Interviewer: Our starting design is a 63-residue minibinder against SprT-like domain-containing protein.

The target sequence, possibly a single domain, is: MPDTGDMTLEELYDHANRLCRKHWSTEYTGKIELVNRDWKRRAGHITIYTDGTAVIRLSRKVNARHTKSEVLDTLLHELVHWHLFTQGLPFKDEDHEFIRESLRVGASLSEAKGAQRAAYQYKKYTEES

The starting binder is: ETARERARRAIEAYKRSDGPASRKETLNEALQAVAEALEDDDDDDDDLPDEYYELLAAYRSSQ

Here is the predicted structure of the unmutated complex.
């Protein structure tokens, strides 16, 4: 069988905590949910509610057609959003802080044009500094 | 009306709002509507996650 990202919720929590310990010496304090939506453009998403609850949502259908490595990259991408938000830092895909942290931990950046432009400018700035 | 249409209407209401109480109420409503739309099966709207993060940043700043 191909190496698919069809991980259990328990496995996803284990990976989230491993990644947060590795990169930020903390555990992930939010929730992870697996939904049965067949998203075409998203691989994952984080919602932070006004009561402070954070939920990373991944799709079982998307995960099943991705490799484990791709799903873990999606998870890490959302964890960078979570970490920066909890630190009170800029956390949007196009923010300098998000791009820097994602490159540091090895998370993929958003493919959206604004985020890609911001990533290009950041790399150019750091090479010229 | 779809969840995406409700979210856009709520974002517009927030952007048009004036005064602290109205901005707070419409911001909370927009956050809820956009979060709901992001969970929808239909994800044609590329900009919705970016709009959500703008609202979330505004919410955090208002605390």
């Amino acid at each position: 069988m191909p190496d698919t990202g069809d991980m259990t919720l328990e496995e996803l929590y284990d990976h989230a905590n491993r990644l947060c310990r590795k990169h930020w010496s903390t555990e992930y304090t939010g929730k992870i949910e697996l939904v049965n939506r067949d998203w075409k453009r998203r691989a994952g998403h984080i919602t932070i509610y006004t009561d402070g609850t954070a939920v990373i949502r991944l799709s079982r259908k998307v995960n099943a057609r991705h490799t484990k490595s791709e799903v873990l990259d999606t998870l890490l991408h959302e964890l960078v959003h979570w970490h920066l938000f909890t630190q009170g830092l800029p956390f949007k895909d196009e923010d300098h802080e998000f791009i820097r942290e994602s490159l540091r931990v090895g998370a993929s950046l958003s493919e959206a044009k604004g985020a890609q432009r911001a990533a290009y400018q950041y790399k150019k700035y750091t090479e010229e500094s | 009306e779809t969840a995406r249409e409700r979210a856009r209407r709520a974002i517009e209401a927030y952007k048009r709002s004036d005064g602290p109480a109205s901005r707070k109420e419409t911001l909370n409503e927009a956050l809820q509507a956009v979060a709901e739309a992001l969970e929808d099966d239909d994800d044609d709207d590329d900009d919705l996650p970016d709009e959500y993060y703008e609202l979330l940043a505004a919410y955090r700043s208002s605390q």

How does it sit?

Designer: Every structure and binding verdict here comes from prediction, not measurement. The binder's third helix lays Y53, L56, A57 and R60 around target F91, with target I46, I48, H81 and F85 extending that patch. Binder Y52 and Y59 follow the target strand from T47 to T50. From the second helix, L38 and E39 reach target H45, Y49 and R57, while an aspartate-rich loop passes the target's basic stretch from R37 to R42. Each step mutates the best design so far, the template.

Interviewer: Choose one label for L38Q with Y59Q: beneficial, detrimental or neutral.

Designer: Strongly detrimental, by prediction. In the template, L38 rests against target H45 and makes a backbone hydrogen bond to R42, while Y59 lies against target T50 and bonds to its backbone. The variant has no reliable placement. Glutamine may offer too little nonpolar surface, but either mutation could be responsible.

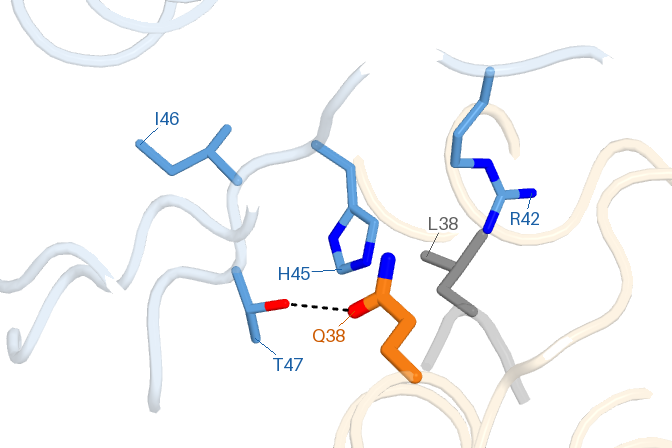
L38Q is shown with the old side chain in gray, the new one in orange, and target R42, H45, I46 and T47 in blue. Only one of the repeated predictions is pictured each time, with dashes for its possible hydrogen bonds; some don't hold up in repeat predictions, and the text doesn't count them.

Interviewer: Are D43K and Y53D harmful or helpful to the complex?

Designer: Very harmful to the modelled complex. Binder D43 only grazes target R41 and R42, but Y53 nestles among target I46, H81, F91 and K92. No convincing arrangement survives. Replacing that ring with a small charged group is probably costly, and lysine beside arginines may add repulsion.

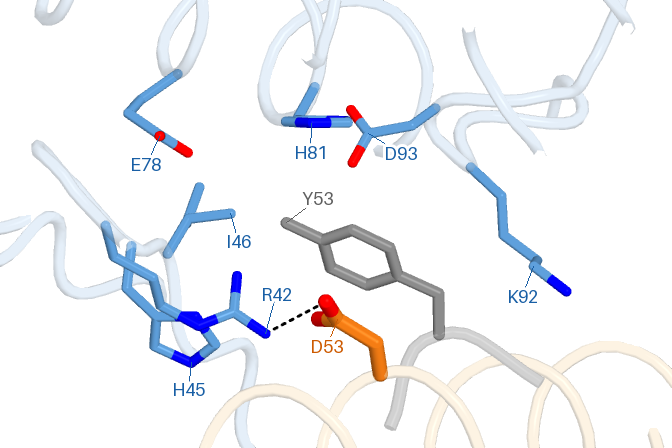
Y53D is shown with target residues including I46, H81 and K92.

Interviewer: Is L48D harmful or helpful?

Designer: Harmful, apparently, with a large predicted loss and no dependable pose. Binder L48 has no consistent target contact, so contacts don't explain this. The leucine may support the binder's own fold near the start of the third helix.

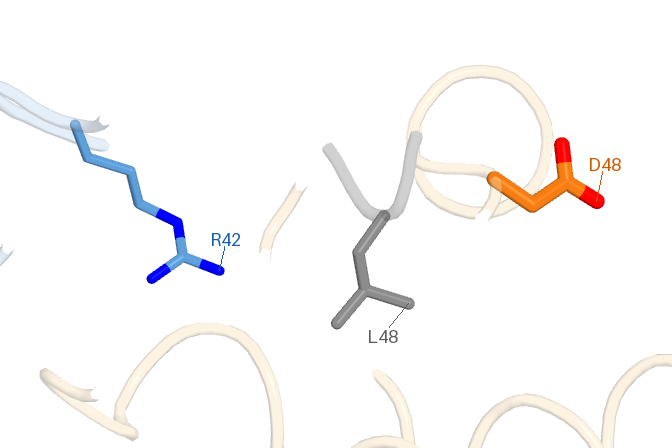
L48D is overlaid on the template's pose beside target R42.

Interviewer: Which label fits Y52M?

Designer: Detrimental, by a wide computed margin. Binder Y52 leans on target T47 and hydrogen-bonds to the backbone of I48. With methionine, the binder's position becomes uncertain. A flexible side chain with neither ring nor hydroxyl seems a poor match for this strand.

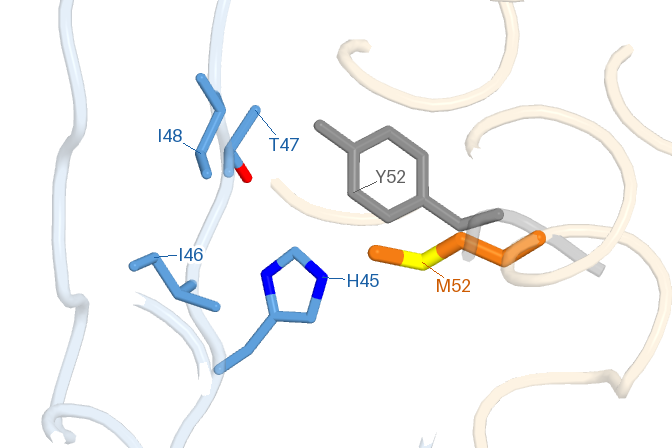
Y52M is overlaid on the template's pose beside target H45 through I48.

Interviewer: Does Y53F harm or help the complex?

Designer: It is predicted to help, and joins the template. Phenylalanine keeps the contacts with target I46, H81, F91 and K92, suggesting that the site suits the ring better without its polar hydroxyl. Elsewhere, binder P49 gains contact with target R42, and binder E39 loses a backbone hydrogen bond to target R37.

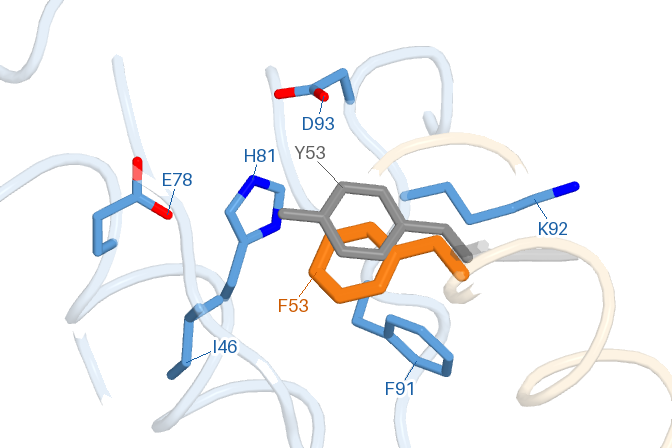
Y53F is shown among target I46, E78, H81, F91, K92 and D93.

Interviewer: Is Y52L with L56Q harmful or helpful?

Designer: Apparently very harmful to predicted binding. Leucine at 52 still touches target T47 but loses both the packing and the hydrogen bond with I48. Glutamine at 56 bonds to the backbone of target I48 and keeps F91, yet gives up packing against I48 and F85. The new bond seems unable to repay the combined losses.

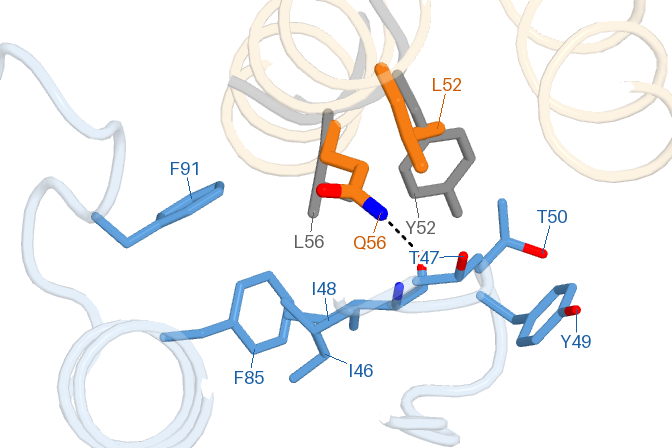
Y52L and L56Q are shown with target I46 through T50, F85 and F91.

Interviewer: Is E54R beneficial, detrimental or neutral?

Designer: Beneficial in the prediction, so it is carried forward. Binder E54 forms a salt bridge with target K92 but also sits near the negative E94. Arginine only brushes those two, and binder D42 gains a salt bridge to target R37. Relieving repulsion may be worth more than the original bridge.

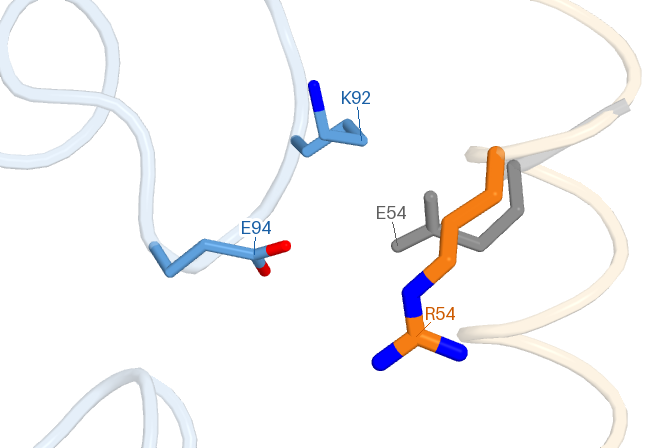
E54R is shown beside target K92 and E94.

Interviewer: Are D42T and Y59E harmful or helpful to the complex?

Designer: Harmful, with a steep computed decline. Threonine loses the salt bridge to target R37, and glutamate loses the contact with target T50. Binder R60 also leaves target F91. New backbone hydrogen bonds from the loop to target R41 and R42 don't seem to compensate, though the two mutations' effects can't be separated.

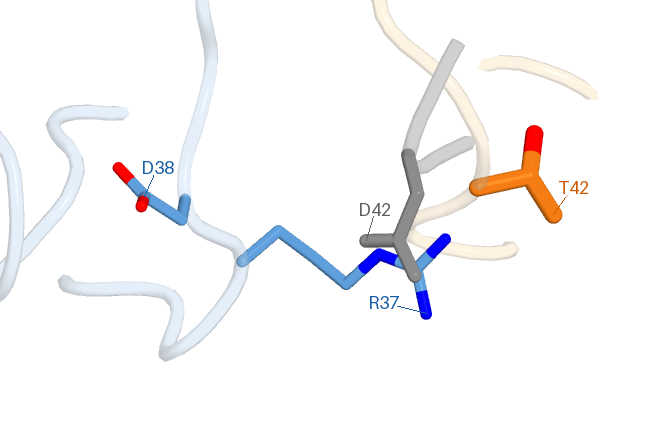
D42T is shown beside target R37 and D38.

Interviewer: Is D45P harmful or helpful?

Designer: Helpful, apparently: the prediction improves, and proline enters the template. The aspartate hardly reaches target R41, whereas proline sits against target W39, R42 and H45. Binder D46 gains a salt bridge to target R41 and a backbone hydrogen bond to R42, and binder D50 also pairs with R42. Proline plausibly supplies nonpolar surface while stiffening the loop, positioning the remaining acids.

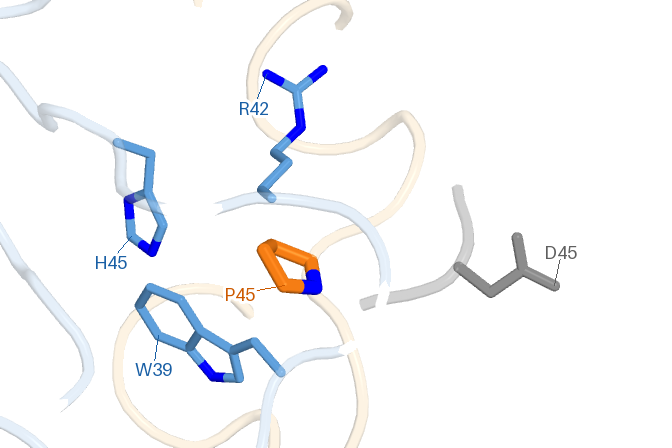
D45P is shown with target W39, R42 and H45, the earlier binder overlaid on the new pose.

Interviewer: Choose a label for P49D with L56N.

Designer: Severely detrimental, as modelled. Binder P49 contacts target R42 and H45, and L56 fits against target I48, F85 and F91. The variant finds no trustworthy pose. Both mutations put polar groups in place of nonpolar packing, so either might explain it.

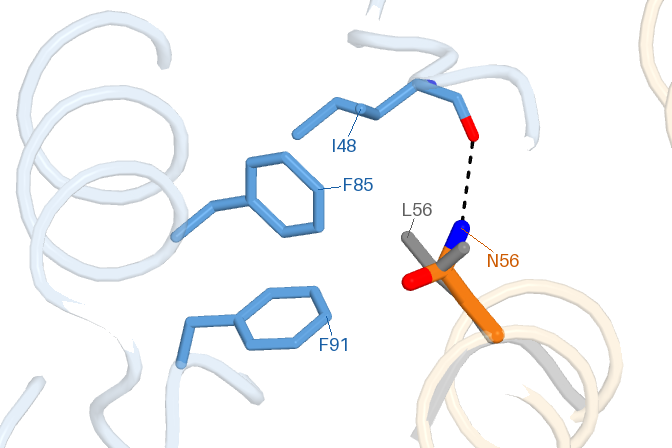
L56N is shown with target I48, F85 and F91.

Interviewer: Do A35L and F53M harm or help the complex?

Designer: They are expected to harm it greatly, leaving its arrangement unclear. Binder A35 touches target Y49, where leucine might be too bulky. Methionine may also fail to replace the flat ring among target I46, H81, F91 and K92. Neither mutation is isolated here.

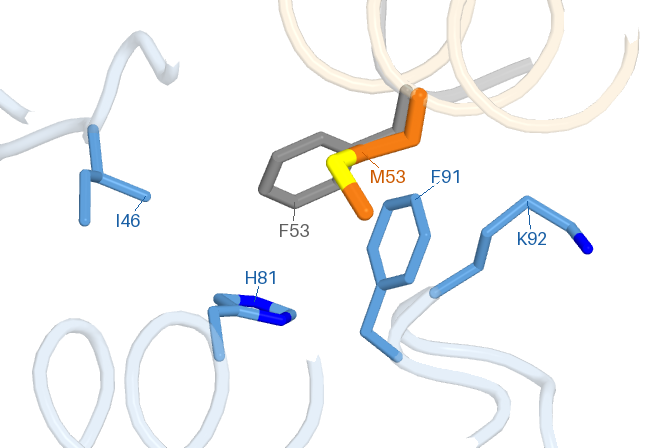
F53M is overlaid on the template's pose among target I46, H81, F91 and K92.

Interviewer: Is D43V with P49I harmful or helpful?

Designer: Harmful, apparently, with a clear but less drastic predicted loss. Valine drops a faint contact with target W39, while isoleucine keeps target R42 and H45. Binder D44 loses hold of target R41, and binder D46 trades its backbone bond to R42 for a salt bridge. Either mutation may be reshaping the loop.

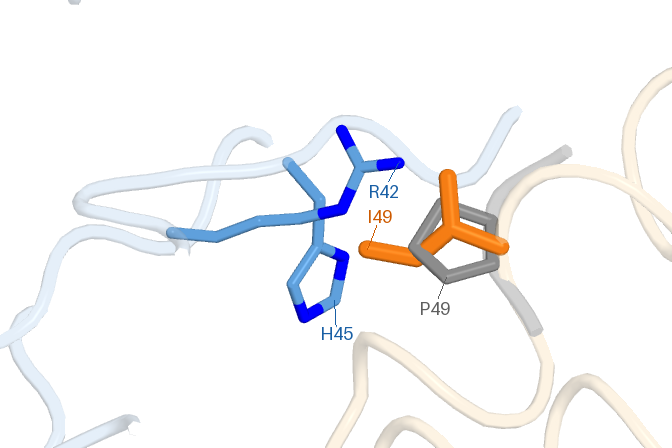
P49I is shown beside target R42 and H45.

Interviewer: How would you label D42T with R60M?

Designer: Highly detrimental in the prediction, with no credible placement. Binder D42 pairs with target R37. Binder R60 lies against target F85, G88 and F91 and hydrogen-bonds to the backbones of F85 and L89. Threonine lacks the charge and methionine's side chain cannot donate those bonds, so both may contribute.

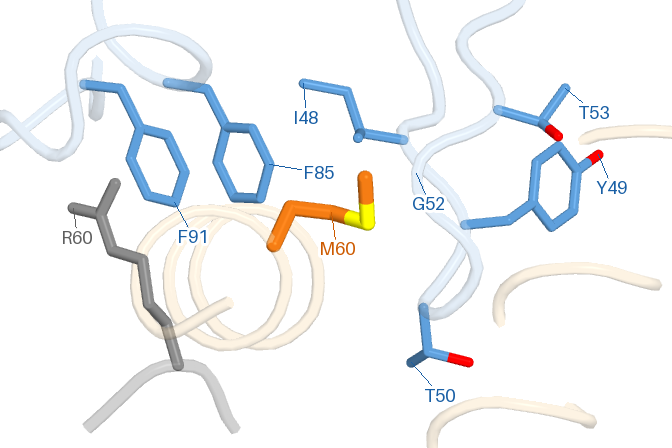
R60M is overlaid on the template's pose near target residues including I48, T50, F85 and F91.

Interviewer: Is L31A harmful or helpful to the complex?

Designer: Very harmful, as computed, and the pose is unresolved. Binder L31 only skims target T50, which hardly explains so large a loss. This second-helix leucine may instead help hold the binder's helices together.

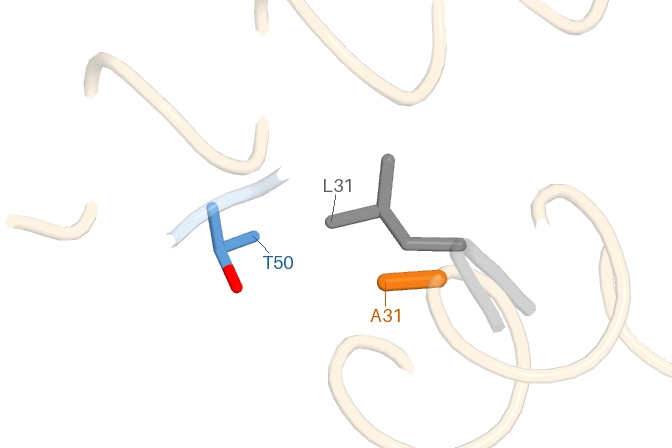
L31A is overlaid on the template's pose near target T50.

Interviewer: Is Q32D harmful or helpful?

Designer: Neither, apparently. Predicted binding is about the same, so the template stays. Neither side chain makes lasting target contact. Binder D44 loses its contacts with target R41, suggesting that those are dispensable.

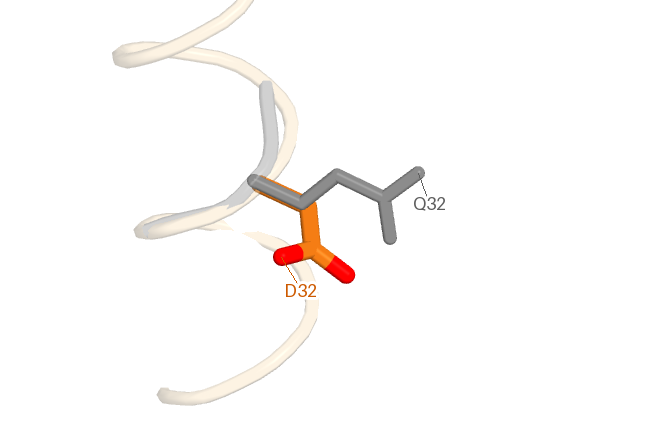
Q32D is shown with no target residue close enough to draw.

Interviewer: Are P45D and F53Y together beneficial, detrimental or neutral?

Designer: Detrimental, with a large modelled loss. Tyrosine keeps the ring's neighbors, but aspartate abandons target W39, R42 and H45. The binder shifts, its P49 loses its packing, and its D50 approaches the like-charged target E94. This reverses two individually favorable mutations, so both probably matter.

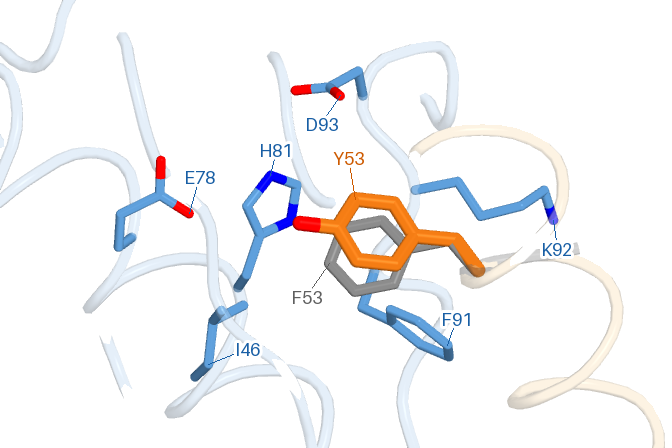
F53Y is shown among target I46, E78, H81, F91, K92 and D93.

Interviewer: Do D43V and Y59W harm or help the complex?

Designer: They help the predicted complex, and both enter the template. Valine grazes target W39 as aspartate does, and tryptophan keeps the contact with target T50, while the loop sheds some contacts with target R41. The contacts offer no clear explanation. A broader ring may cover T50 better, but neither mutation earns the credit alone, and D43V also appears in an unfavorable pair.

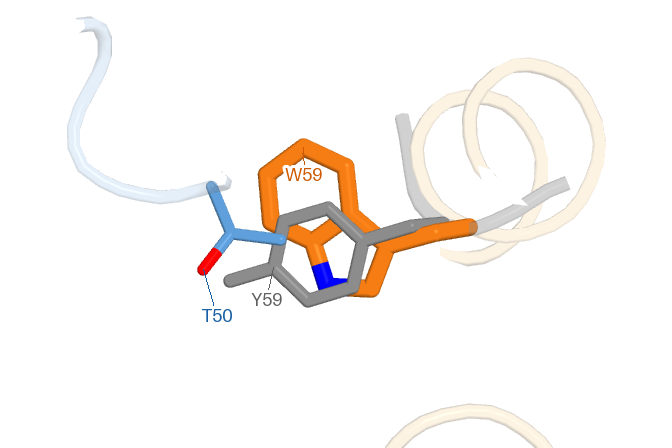
Y59W is shown beside target T50.

Interviewer: Is A57M harmful or helpful?

Designer: Harmful, apparently, and the computed loss is large. Methionine keeps target F91 and adds K92, but the pose moves. Despite a new salt bridge from binder E39 to target R57, packing against target V35, H45 and Y49 is lost from binder D41, L38 and E39, and binder D50 nears target E94. The longer side chain may lever the binder out of position.

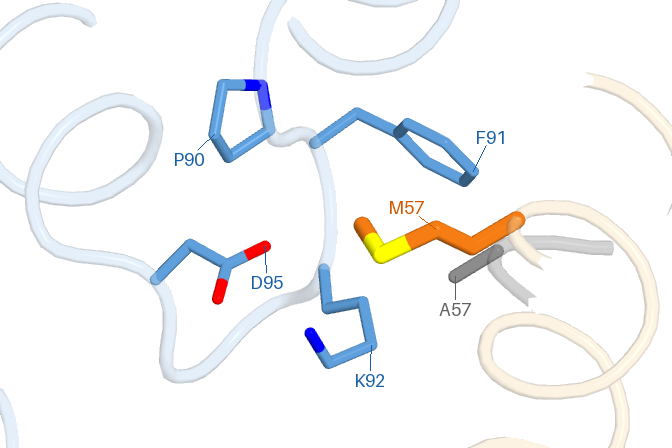
A57M is shown with target P90, F91, K92 and D95.

Interviewer: Which design comes out best?

Designer: The one carrying D43V, D45P, Y53F, E54R and Y59W. Its predicted binding is far better than the starting design's, and its interface is modelled with confidence.

Its sequence is: ETARERARRAIEAYKRSDGPASRKETLNEALQAVAEALEDDDVDPDDLPDEYFRLLAAWRSSQ

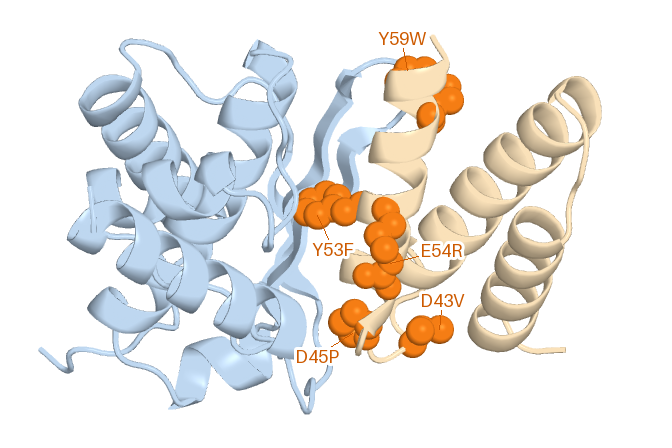
The whole final complex is shown with the target in pale blue, the binder in pale orange, and side chains that differ from the start as orange spheres.

Interviewer: What does this target want from a binder?

Designer: The predictions favor a closely fitted helix face around target F91: phenylalanine at binder position 53, leucine at 56 and a small alanine at 57, with arginine at 60 bonding to the target backbone. Along the target strand, they favor tyrosine at binder 52 and an aromatic ring at 59. The evidence for 56, 59 and 60 comes only from paired mutations.

At the target's basic stretch, they favor proline at binder 45 against target W39, R42 and H45, probably supported by proline at binder 49 and aspartates at 42, 46 and 50 that pair with target arginines. At binder 54, near target E94, arginine fares better than glutamate.

They argue against polar replacements on the nonpolar face, extra bulk at binder 57, and removing binder L31 or L48, which seem to matter despite scarcely meeting the target.